Redesigning a nanobody against a PqqD family protein

The starting design was a 126-residue nanobody (VHH) that lay along a strand of its target, a PqqD family protein from Tolumonas, and reached onto the neighbouring helices with CDR2 and CDR3. All structures and binding outcomes described here were computed rather than measured.

Target sequence: MFLVRNPDVPSTEMKGEHVVMDLVSGKYFSLQGTAGVIWQLLSSPHTEAELVTKLAQQYQLDEANCYHDTHPFLEQLLAKGLIVQRD

Starting nanobody: EVQLQASGGGLVQAGGSLRLSCAASGRTSSINVVAWFRQAPGKEREFVTAIDPSLGFISYTDSVKGRFTISRDNAKNTVYLEMNSLKPEDTAVYYCATPKKPPNPFAFSPEDYDYWGQGTQVTVSS

Modelled complex:
């Protein structure tokens, strides 16, 4: 099960900051830090396990703790339609 | 056990700028998300912006895009709202708030927030 950005959701990058426009909710988002890295990685399809492994390696974190912090955010991105699942 | 104090409101002409502050005190170690809401006369409180510094996530309502900037000074436990290019439609009492429950970065309703500061009036004349 792969996760990837919704191609219908526009975003731009400047100096590691991603600005994401969600026209459905009438909100826009600035993604930096961990959120920015996740958004960058999801420019191509990843499984959640691949994301967690890359984040844990990049930040030198325990994978279980990284999953615990990352999973709710990914579920919200998916629920809001900012990212989508691909098989 | 968290106390929030919003300040920095005032009267400005359209096109002007203001900087609002939300200072936190008490048990501030539990504060992860801080949001700004506003309430115009006769309207419900509406979401303006929120910051989750642990994720590096900031959200804004579309109507303030490119005009408002939220930031946090970690050393002072203070969140700022820089408001530029102000319009008469921005006239409202502005409130800052933080949730008691674990933060949800997509919490855009007042019901998602448990601790509220006193409001600060922003009036933008045409």
């Amino acid at each position: 099960m792969f996760l990837v950005r919704n191609p219908d959701v526009p975003s731009t990058e400047m100096k590691g900051e991603h600005v994401v426009m969600d026209l459905v909710s009438g909100k826009y988002f600035s993604l930096q830090g961990t959120a920015g890295v996740i958004w960058q990685l999801l420019s191509s399809p990843h499984t959640e396990a691949e994301l967690v492994t890359k984040l844990a390696q990049q930040y030198q974190l325990d994978e279980a703790n990284c999953y615990h912090d990352t999973h709710p955010f990914l579920e919200q991105l998916l629920a809001k339609g900012l990212i989508v699942q691909r098989d | 056990e968290v106390q929030l104090q919003a300040s920095g409101g005032g009267l400005v002409q359209a096109g002007g700028s203001l900087r609002l502050s939300c200072a936190a005190s008490g048990r501030t170690s539990s504060i992860n998300v801080v949001a700004w809401f506003r309430q115009a006369p006769g309207k419900e409180r509406e979401f303006v912006t929120a910051i989750d510094p642990s994720l590096g996530f900031i959200s804004y309502t579309d109507s303030v895009k490119g005009r408002f900037t939220i930031s946090r000074d970690n050393a002072k436990n203070t969140v700022y709202l820089e408001m530029n290019s102000l319009k008469p439609e921005d006239t409202a009492v502005y409130y800052c708030a933080t949730p008691k429950k674990p933060p949800n970065p997509f919490a855009f309703s007042p019901e998602d927030y448990d601790y509220w500061g006193q409001g600060t009036q922003v009036t933008v004349s045409s």

Residues are numbered sequentially along each chain, not by an antibody scheme. The binder's Gly56, Ile58, Tyr60 and Asp62 formed backbone hydrogen bonds with the target's Gln32, Ser30, Tyr28 and Gly26 respectively, much like paired antiparallel strands. Binder Leu55 extended this seam to the backbone of target Thr34 and Ala35. Alongside it, the binder's Phe57, Phe106 and Phe108 gathered around target Phe29, while its Leu55 and Phe57 rested against target Phe73. Each variant was built on the best design so far and compared with it.

1. Asn104→Asp + Ser109→Lys gave a large predicted loss. Both swaps were in CDR3, where Asn104 had only grazed target Gln76 and Ser109 had no lasting contact. They put opposite charges into the loop, but the variant could not be placed reliably on the target, so contacts did not explain the result.

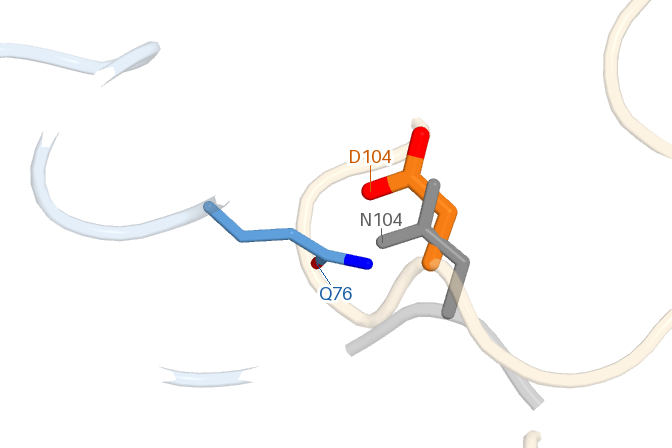
Asn104→Asp beside target Gln76, with the old side chain in gray, the new one in orange and the target in blue. Here and below, any dashes link polar atoms that lie close in one sampled model; the text counts only contacts that most of the models share.

2. Gly56→Asp + Asn104→Asp made a far poorer predicted binder than the starting design. Gly56, in CDR2, had bonded to the backbone of target Gln32, and Asn104 had sat at the edge of target Gln76. Two carboxylates now replaced neutral residues, and no dependable binding mode emerged to show what either did.

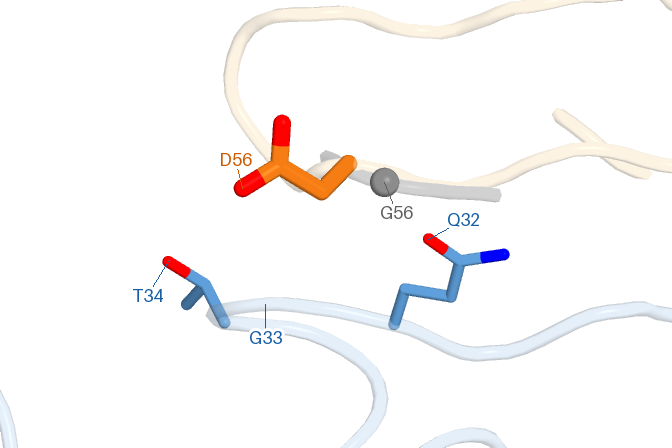
Gly56→Asp with target Gln32, Gly33 and Thr34.

3. With Gly56→Asp + Ser109→Lys, the modelled interface deteriorated sharply. Of the two original residues, only Gly56 had engaged the target, at Gln32. Aspartate can make the same backbone bond, although it allows fewer backbone angles than glycine. The new complex was too uncertain to tell whether that bond survived.

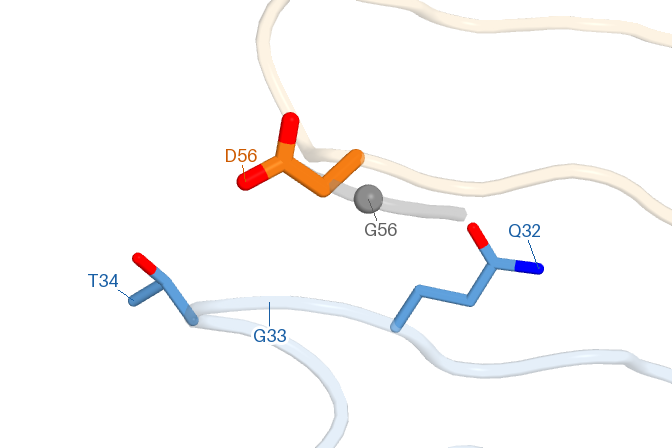
The Gly56→Asp site next to target Gln32 through Thr34.

4. Gly56→Phe + Asn104→His was far inferior by the score. Histidine replaced the light touch on target Gln76, and phenylalanine put a bulky ring where the binder's backbone met target Gln32. Crowding of that seam was plausible, but there was no trustworthy pose to confirm it.

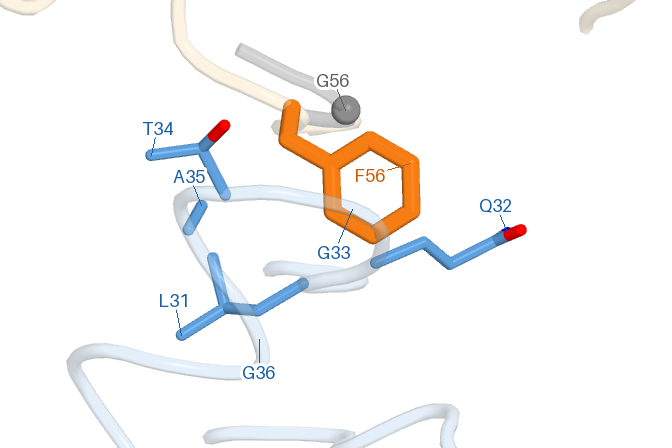
Gly56→Phe laid onto the earlier design's pose, with target Leu31 through Gly36.

5. Gly56→Asp + Lys100→Arg brought another heavy predicted loss. Lys100, in CDR3, had not held any target residue, and arginine preserved its charge. That made the change opposite target Gln32 the likelier cause in this background, though the swaps were not separated and the nanobody's placement was unresolved.

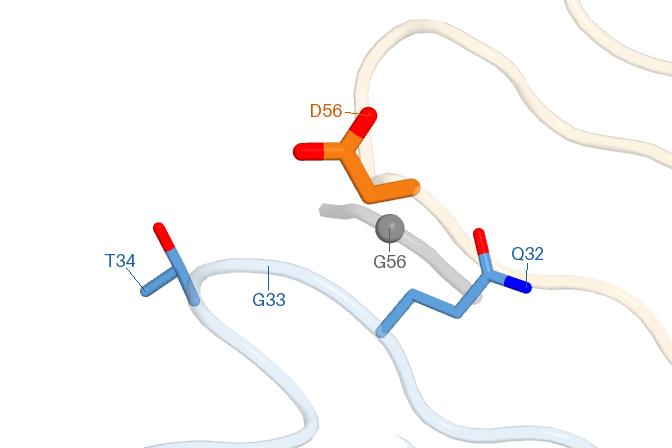
Target Gln32, Gly33 and Thr34 around the binder's Gly56→Asp swap.

6. Gly56→Arg + Ile58→Leu produced a much poorer predicted binder. Both CDR2 positions had belonged to the seam, bonding to target Gln32 and Ser30. Arginine added a long, charged side chain, and leucine gave up the beta-branching that suits a strand. Either might have disturbed the pairing, but no convincing complex was obtained.

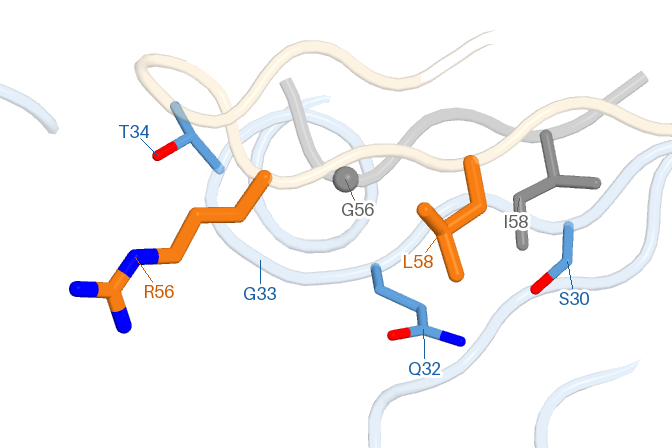
Gly56→Arg + Ile58→Leu with target Ser30, Gln32, Gly33 and Thr34.

7. Ser54→Thr + Leu55→Phe left the score essentially unchanged. In CDR2, Thr54 brushed target Thr34 just as serine had. Phe55 kept leucine's backbone bonds to target Thr34 and Ala35 and its contact with target Phe73, and it also leaned on the target's Thr34, Ile38, Asp69 and Thr70. There was evidently room for a ring, but covering more of this partly polar surface brought no clear benefit. The starting design remained the best design so far.

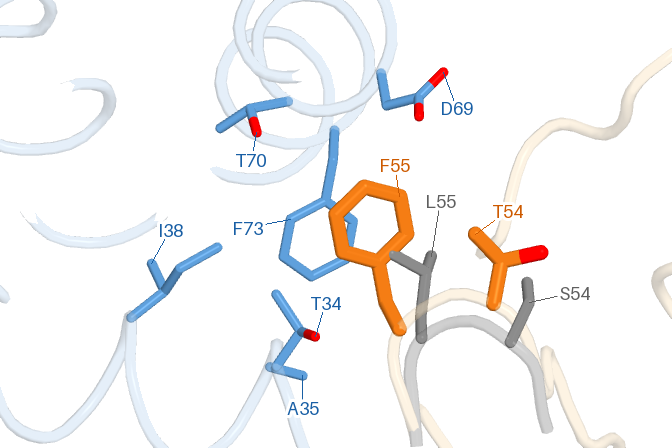
Ser54→Thr + Leu55→Phe with target Thr34, Ala35, Ile38, Asp69, Thr70 and Phe73.

8. Asp52→Leu + Asn104→Asp delivered a predicted gain. Where Asn104 had merely skimmed target Gln76, Asp104 formed a hydrogen bond with it, a natural pairing of a carboxylate acceptor with an amide donor. Position 52, in CDR2, had no consistent target contact before or after, although removing a charge near the hydrophobic patch may have helped. Neither swap could be credited alone, and both were carried forward in the new best design so far.

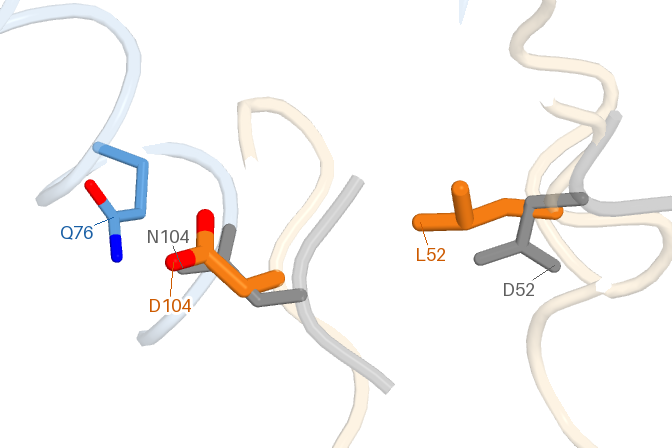
Asp52→Leu + Asn104→Asp, shown with target Gln76.

9. Leu55→Ile + Ala107→Glu was markedly inferior by the score to variant 8. Leu55 had bonded to the backbone of target Thr34 and Ala35 and nestled against target Thr34 and Phe73, while Ala107 had no regular partner. Isoleucine moved the branch closer to the backbone, and glutamate put a charge between the binder's Phe106 and Phe108. Either could have been disruptive, but the resulting geometry was uncertain.

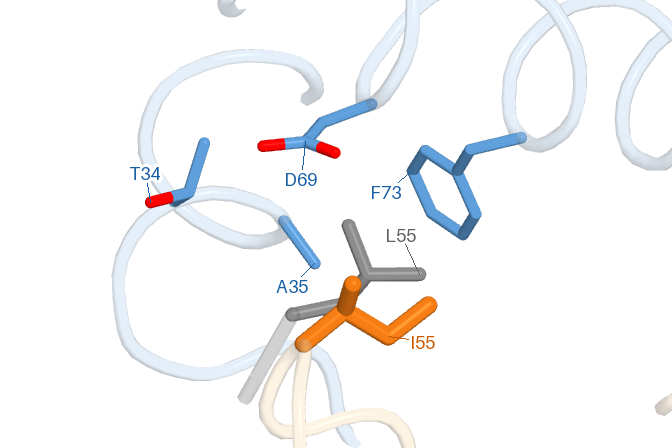
Leu55→Ile among target Thr34, Ala35, Asp69 and Phe73.

10. After Asn32→Tyr + Gly56→Asp, the modelled interface deteriorated badly. The binder's Asn32, in CDR1, had made no sustained contact, whereas Gly56 had supplied the backbone bond to target Gln32. The variant had no well-defined position on the target, leaving the cause open.

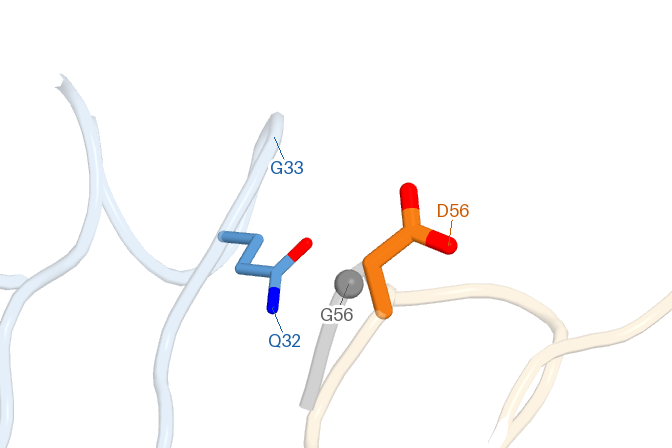
Gly56→Asp close to target Gln32 and Gly33.

11. Gly56→Asp + Lys100→Arg, now made on variant 8, again gave a large predicted loss. This time the contacts could be read: Asp56 kept the backbone bond to target Gln32 and pressed against target Gln32 and Gly33, while Arg100 stayed as uninvolved as lysine. Elsewhere, binder Leu55 lost its backbone bond to target Thr34, binder Asp104 its bond to target Gln76, and binder Pro105 its contact with target Phe73. Aspartate thus seemed to fit locally, with the cost of the pair perhaps paid in other parts of the interface.

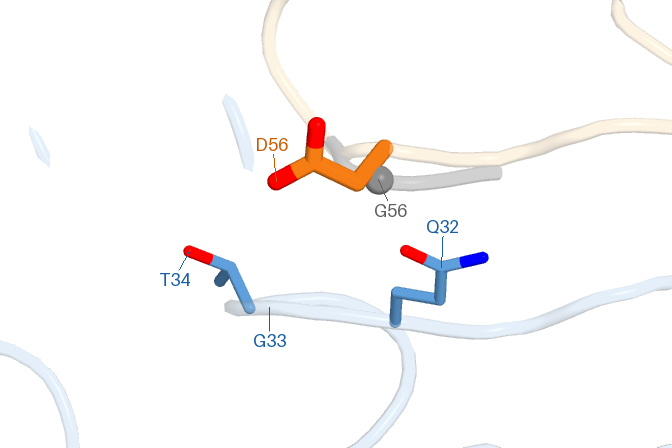
A close view of Gly56→Asp and target Gln32, Gly33 and Thr34.

12. Leu55→Gln + Phe106→Tyr yielded a far poorer predicted binder. Leu55 had covered target Thr34 and Phe73, and Phe106 had sat among the target's Phe29, Gln76, Leu77, Lys80 and Leu82. Both swaps brought polar groups to largely nonpolar contacts, where burial is costly without a hydrogen-bond partner. That explanation remained an inference, as no reliable pose was found.

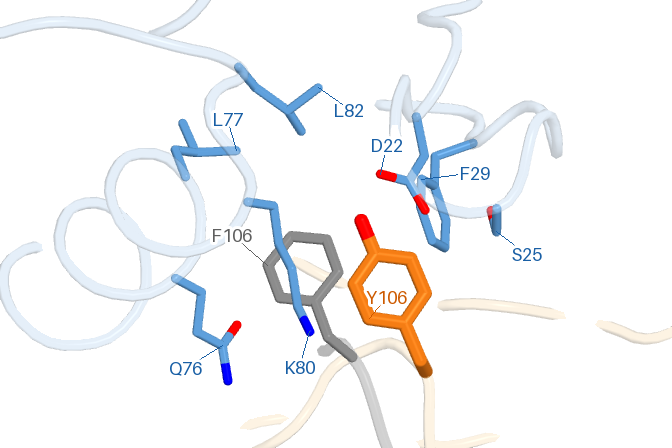
Phe106→Tyr with target residues including Phe29, Gln76, Leu77, Lys80 and Leu82.

13. Ile58→Val + Phe106→Leu also came out far inferior by the score. Ile58 had paired with target Ser30 through its backbone, which valine could in principle do too. Leucine kept position 106 hydrophobic but lacked the broad ring that had bridged target Phe29 and the helix bearing Leu77. Lost packing there seemed the likelier problem, although the model was too unsure to show it.

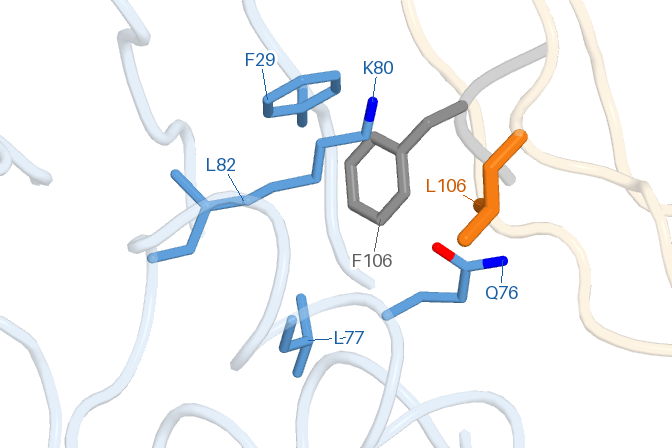
Phe106→Leu overlaid on the earlier design's pose, with target Phe29, Gln76, Leu77, Lys80 and Leu82.

14. Ile58→Trp + Ser59→Tyr caused a steep predicted loss. Ile58 had held the backbone of target Ser30, and the small Ser59 had tucked against target Phe29. Two large aromatics in the middle of the seam may have kept the strands apart, but their contacts could not be established.

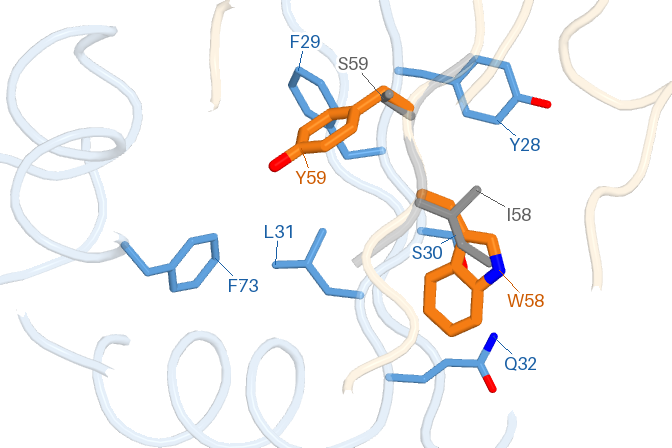
Ile58→Trp + Ser59→Tyr placed on the earlier design's pose, with target Tyr28 through Gln32 and Phe73.

15. Pro53→Leu + Gly56→Asp made a better predicted binder than variant 8. Asp56 retained the backbone bond to target Gln32 and added packing against it. Position 53 had no stable contact as either residue, yet the binder's Leu52 now reached target Phe73 and its Ile58 lay against target Ser30. In exchange, binder Leu55 lost its backbone bond to target Thr34, and binder Asp62 and Pro105 stopped packing against target Gly26 and Phe73 respectively. Since Asp56 had fared badly with other partners on the same background, removing the rigid proline may have let CDR2 settle around it. Both swaps were kept in the new best design so far.

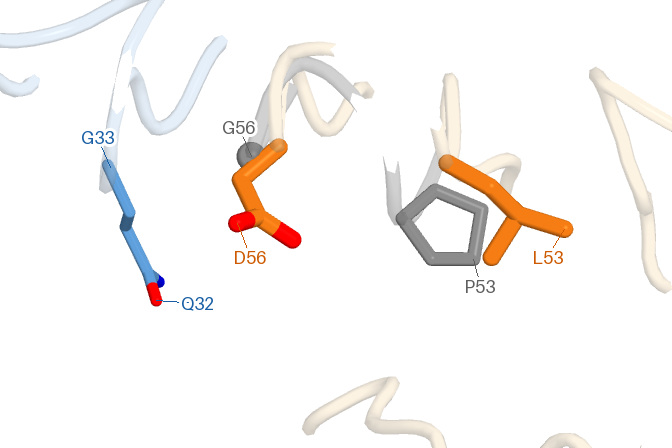
Pro53→Leu + Gly56→Asp with target Gln32 and Gly33.

16. With Leu52→Ser + Asp56→Gly, the modelled interface deteriorated severely relative to variant 15. Serine removed the hydrophobic side chain that had met target Phe73, and glycine removed the one beside target Gln32. No credible pose remained. Glycine had served at 56 in earlier designs, which pointed tentatively to position 52 or to a dependence on the rest of the loop.

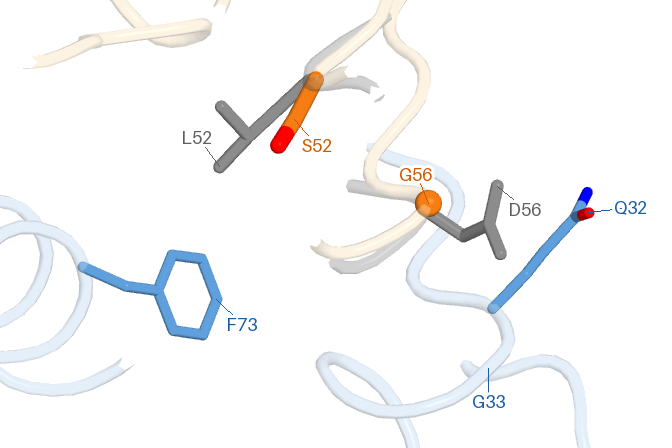
Leu52→Ser + Asp56→Gly near target Gln32, Gly33 and Phe73.

17. Leu52→Pro + Phe106→Asn led to a major predicted loss. Leu52 had touched target Phe73, and Phe106 had filled the site lined by target Phe29, Leu77 and Leu82. Proline constrains the backbone and removes its amide hydrogen, while asparagine is small and polar. Both were plausible liabilities, though the complex could not be modelled with confidence.

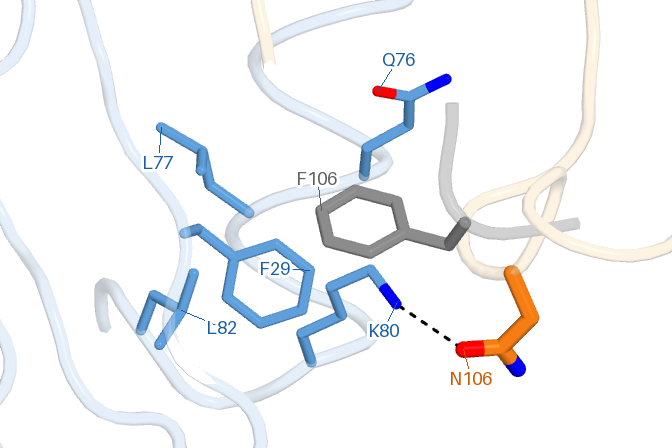
Phe106→Asn amid target Phe29, Gln76, Leu77, Lys80 and Leu82.

18. Phe57→Leu + Ile58→Met was greatly inferior by the score. Phe57 had spanned the target's Phe29, Leu31, Ala35 and Phe73, and Ile58 had both bonded to and rested on target Ser30. Leucine may have underfilled the hydrophobic patch, and flexible methionine may have supported the strand less well. With the placement in doubt, neither could be singled out.

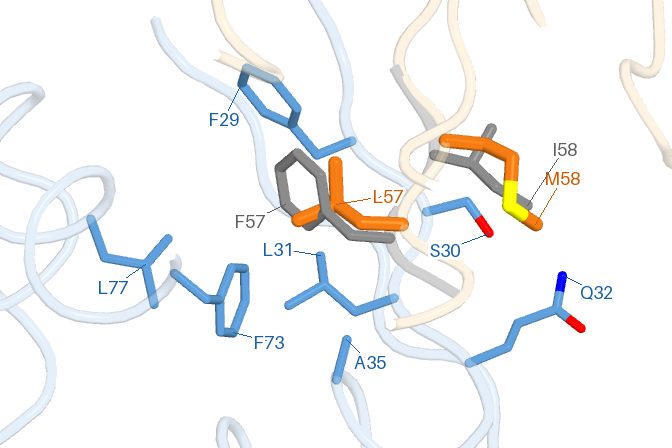
Phe57→Leu + Ile58→Met with target residues including Phe29, Ser30, Leu31, Ala35 and Phe73.

The best design overall was variant 15, carrying Asp52→Leu + Pro53→Leu + Gly56→Asp + Asn104→Asp. It was a far better predicted binder than the starting design, and its interface was modelled with confidence.

Final nanobody: EVQLQASGGGLVQAGGSLRLSCAASGRTSSINVVAWFRQAPGKEREFVTAILLSLDFISYTDSVKGRFTISRDNAKNTVYLEMNSLKPEDTAVYYCATPKKPPDPFAFSPEDYDYWGQGTQVTVSS

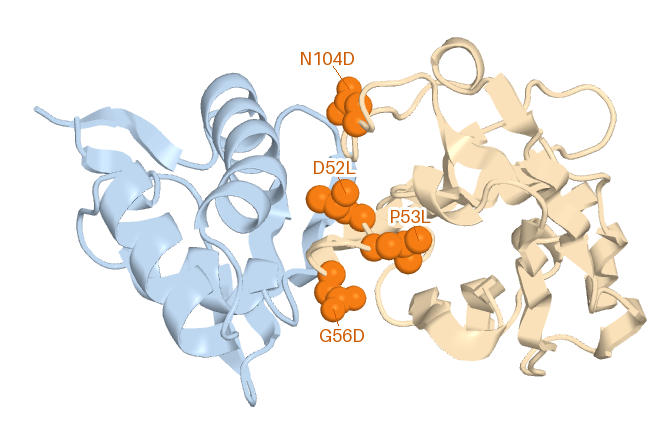
The whole final complex, with the target in pale blue, the binder in pale orange and the side chains that differ from the start as orange spheres.

For this target, the predictions favored a binder that paired its backbone with the stretch from target Gly26 to Gln32, using positions 56, 58, 60 and 62, and covered the adjacent hydrophobic patch. Phenylalanines at binder positions 57, 106 and 108 surrounded target Phe29, and leucines at 52 and 55 met target Phe73, with phenylalanine also tolerated at 55. The framework contributed too, through Phe47 and Thr61 on target Lys27 and Tyr60 and Lys65 on target Tyr28, though these were never varied.

At the polar edges, the predictions favored Asp104 as a hydrogen-bond partner for target Gln76 and Asp56 against target Gln32. Both depended on context: the first gained when introduced with Leu52, the second only when introduced with Leu53, so they are best borrowed as pairs.

The predictions disfavored variants with smaller or more polar residues at 106, leucine at 57, isoleucine or glutamine at 55, serine or proline at 52, bulky residues at 56 or 59, or any tested replacement of Ile58. Those with new charges at 107 or 109 also fared poorly. Because every swap came with a partner, these are cautions about combinations rather than verdicts on single residues.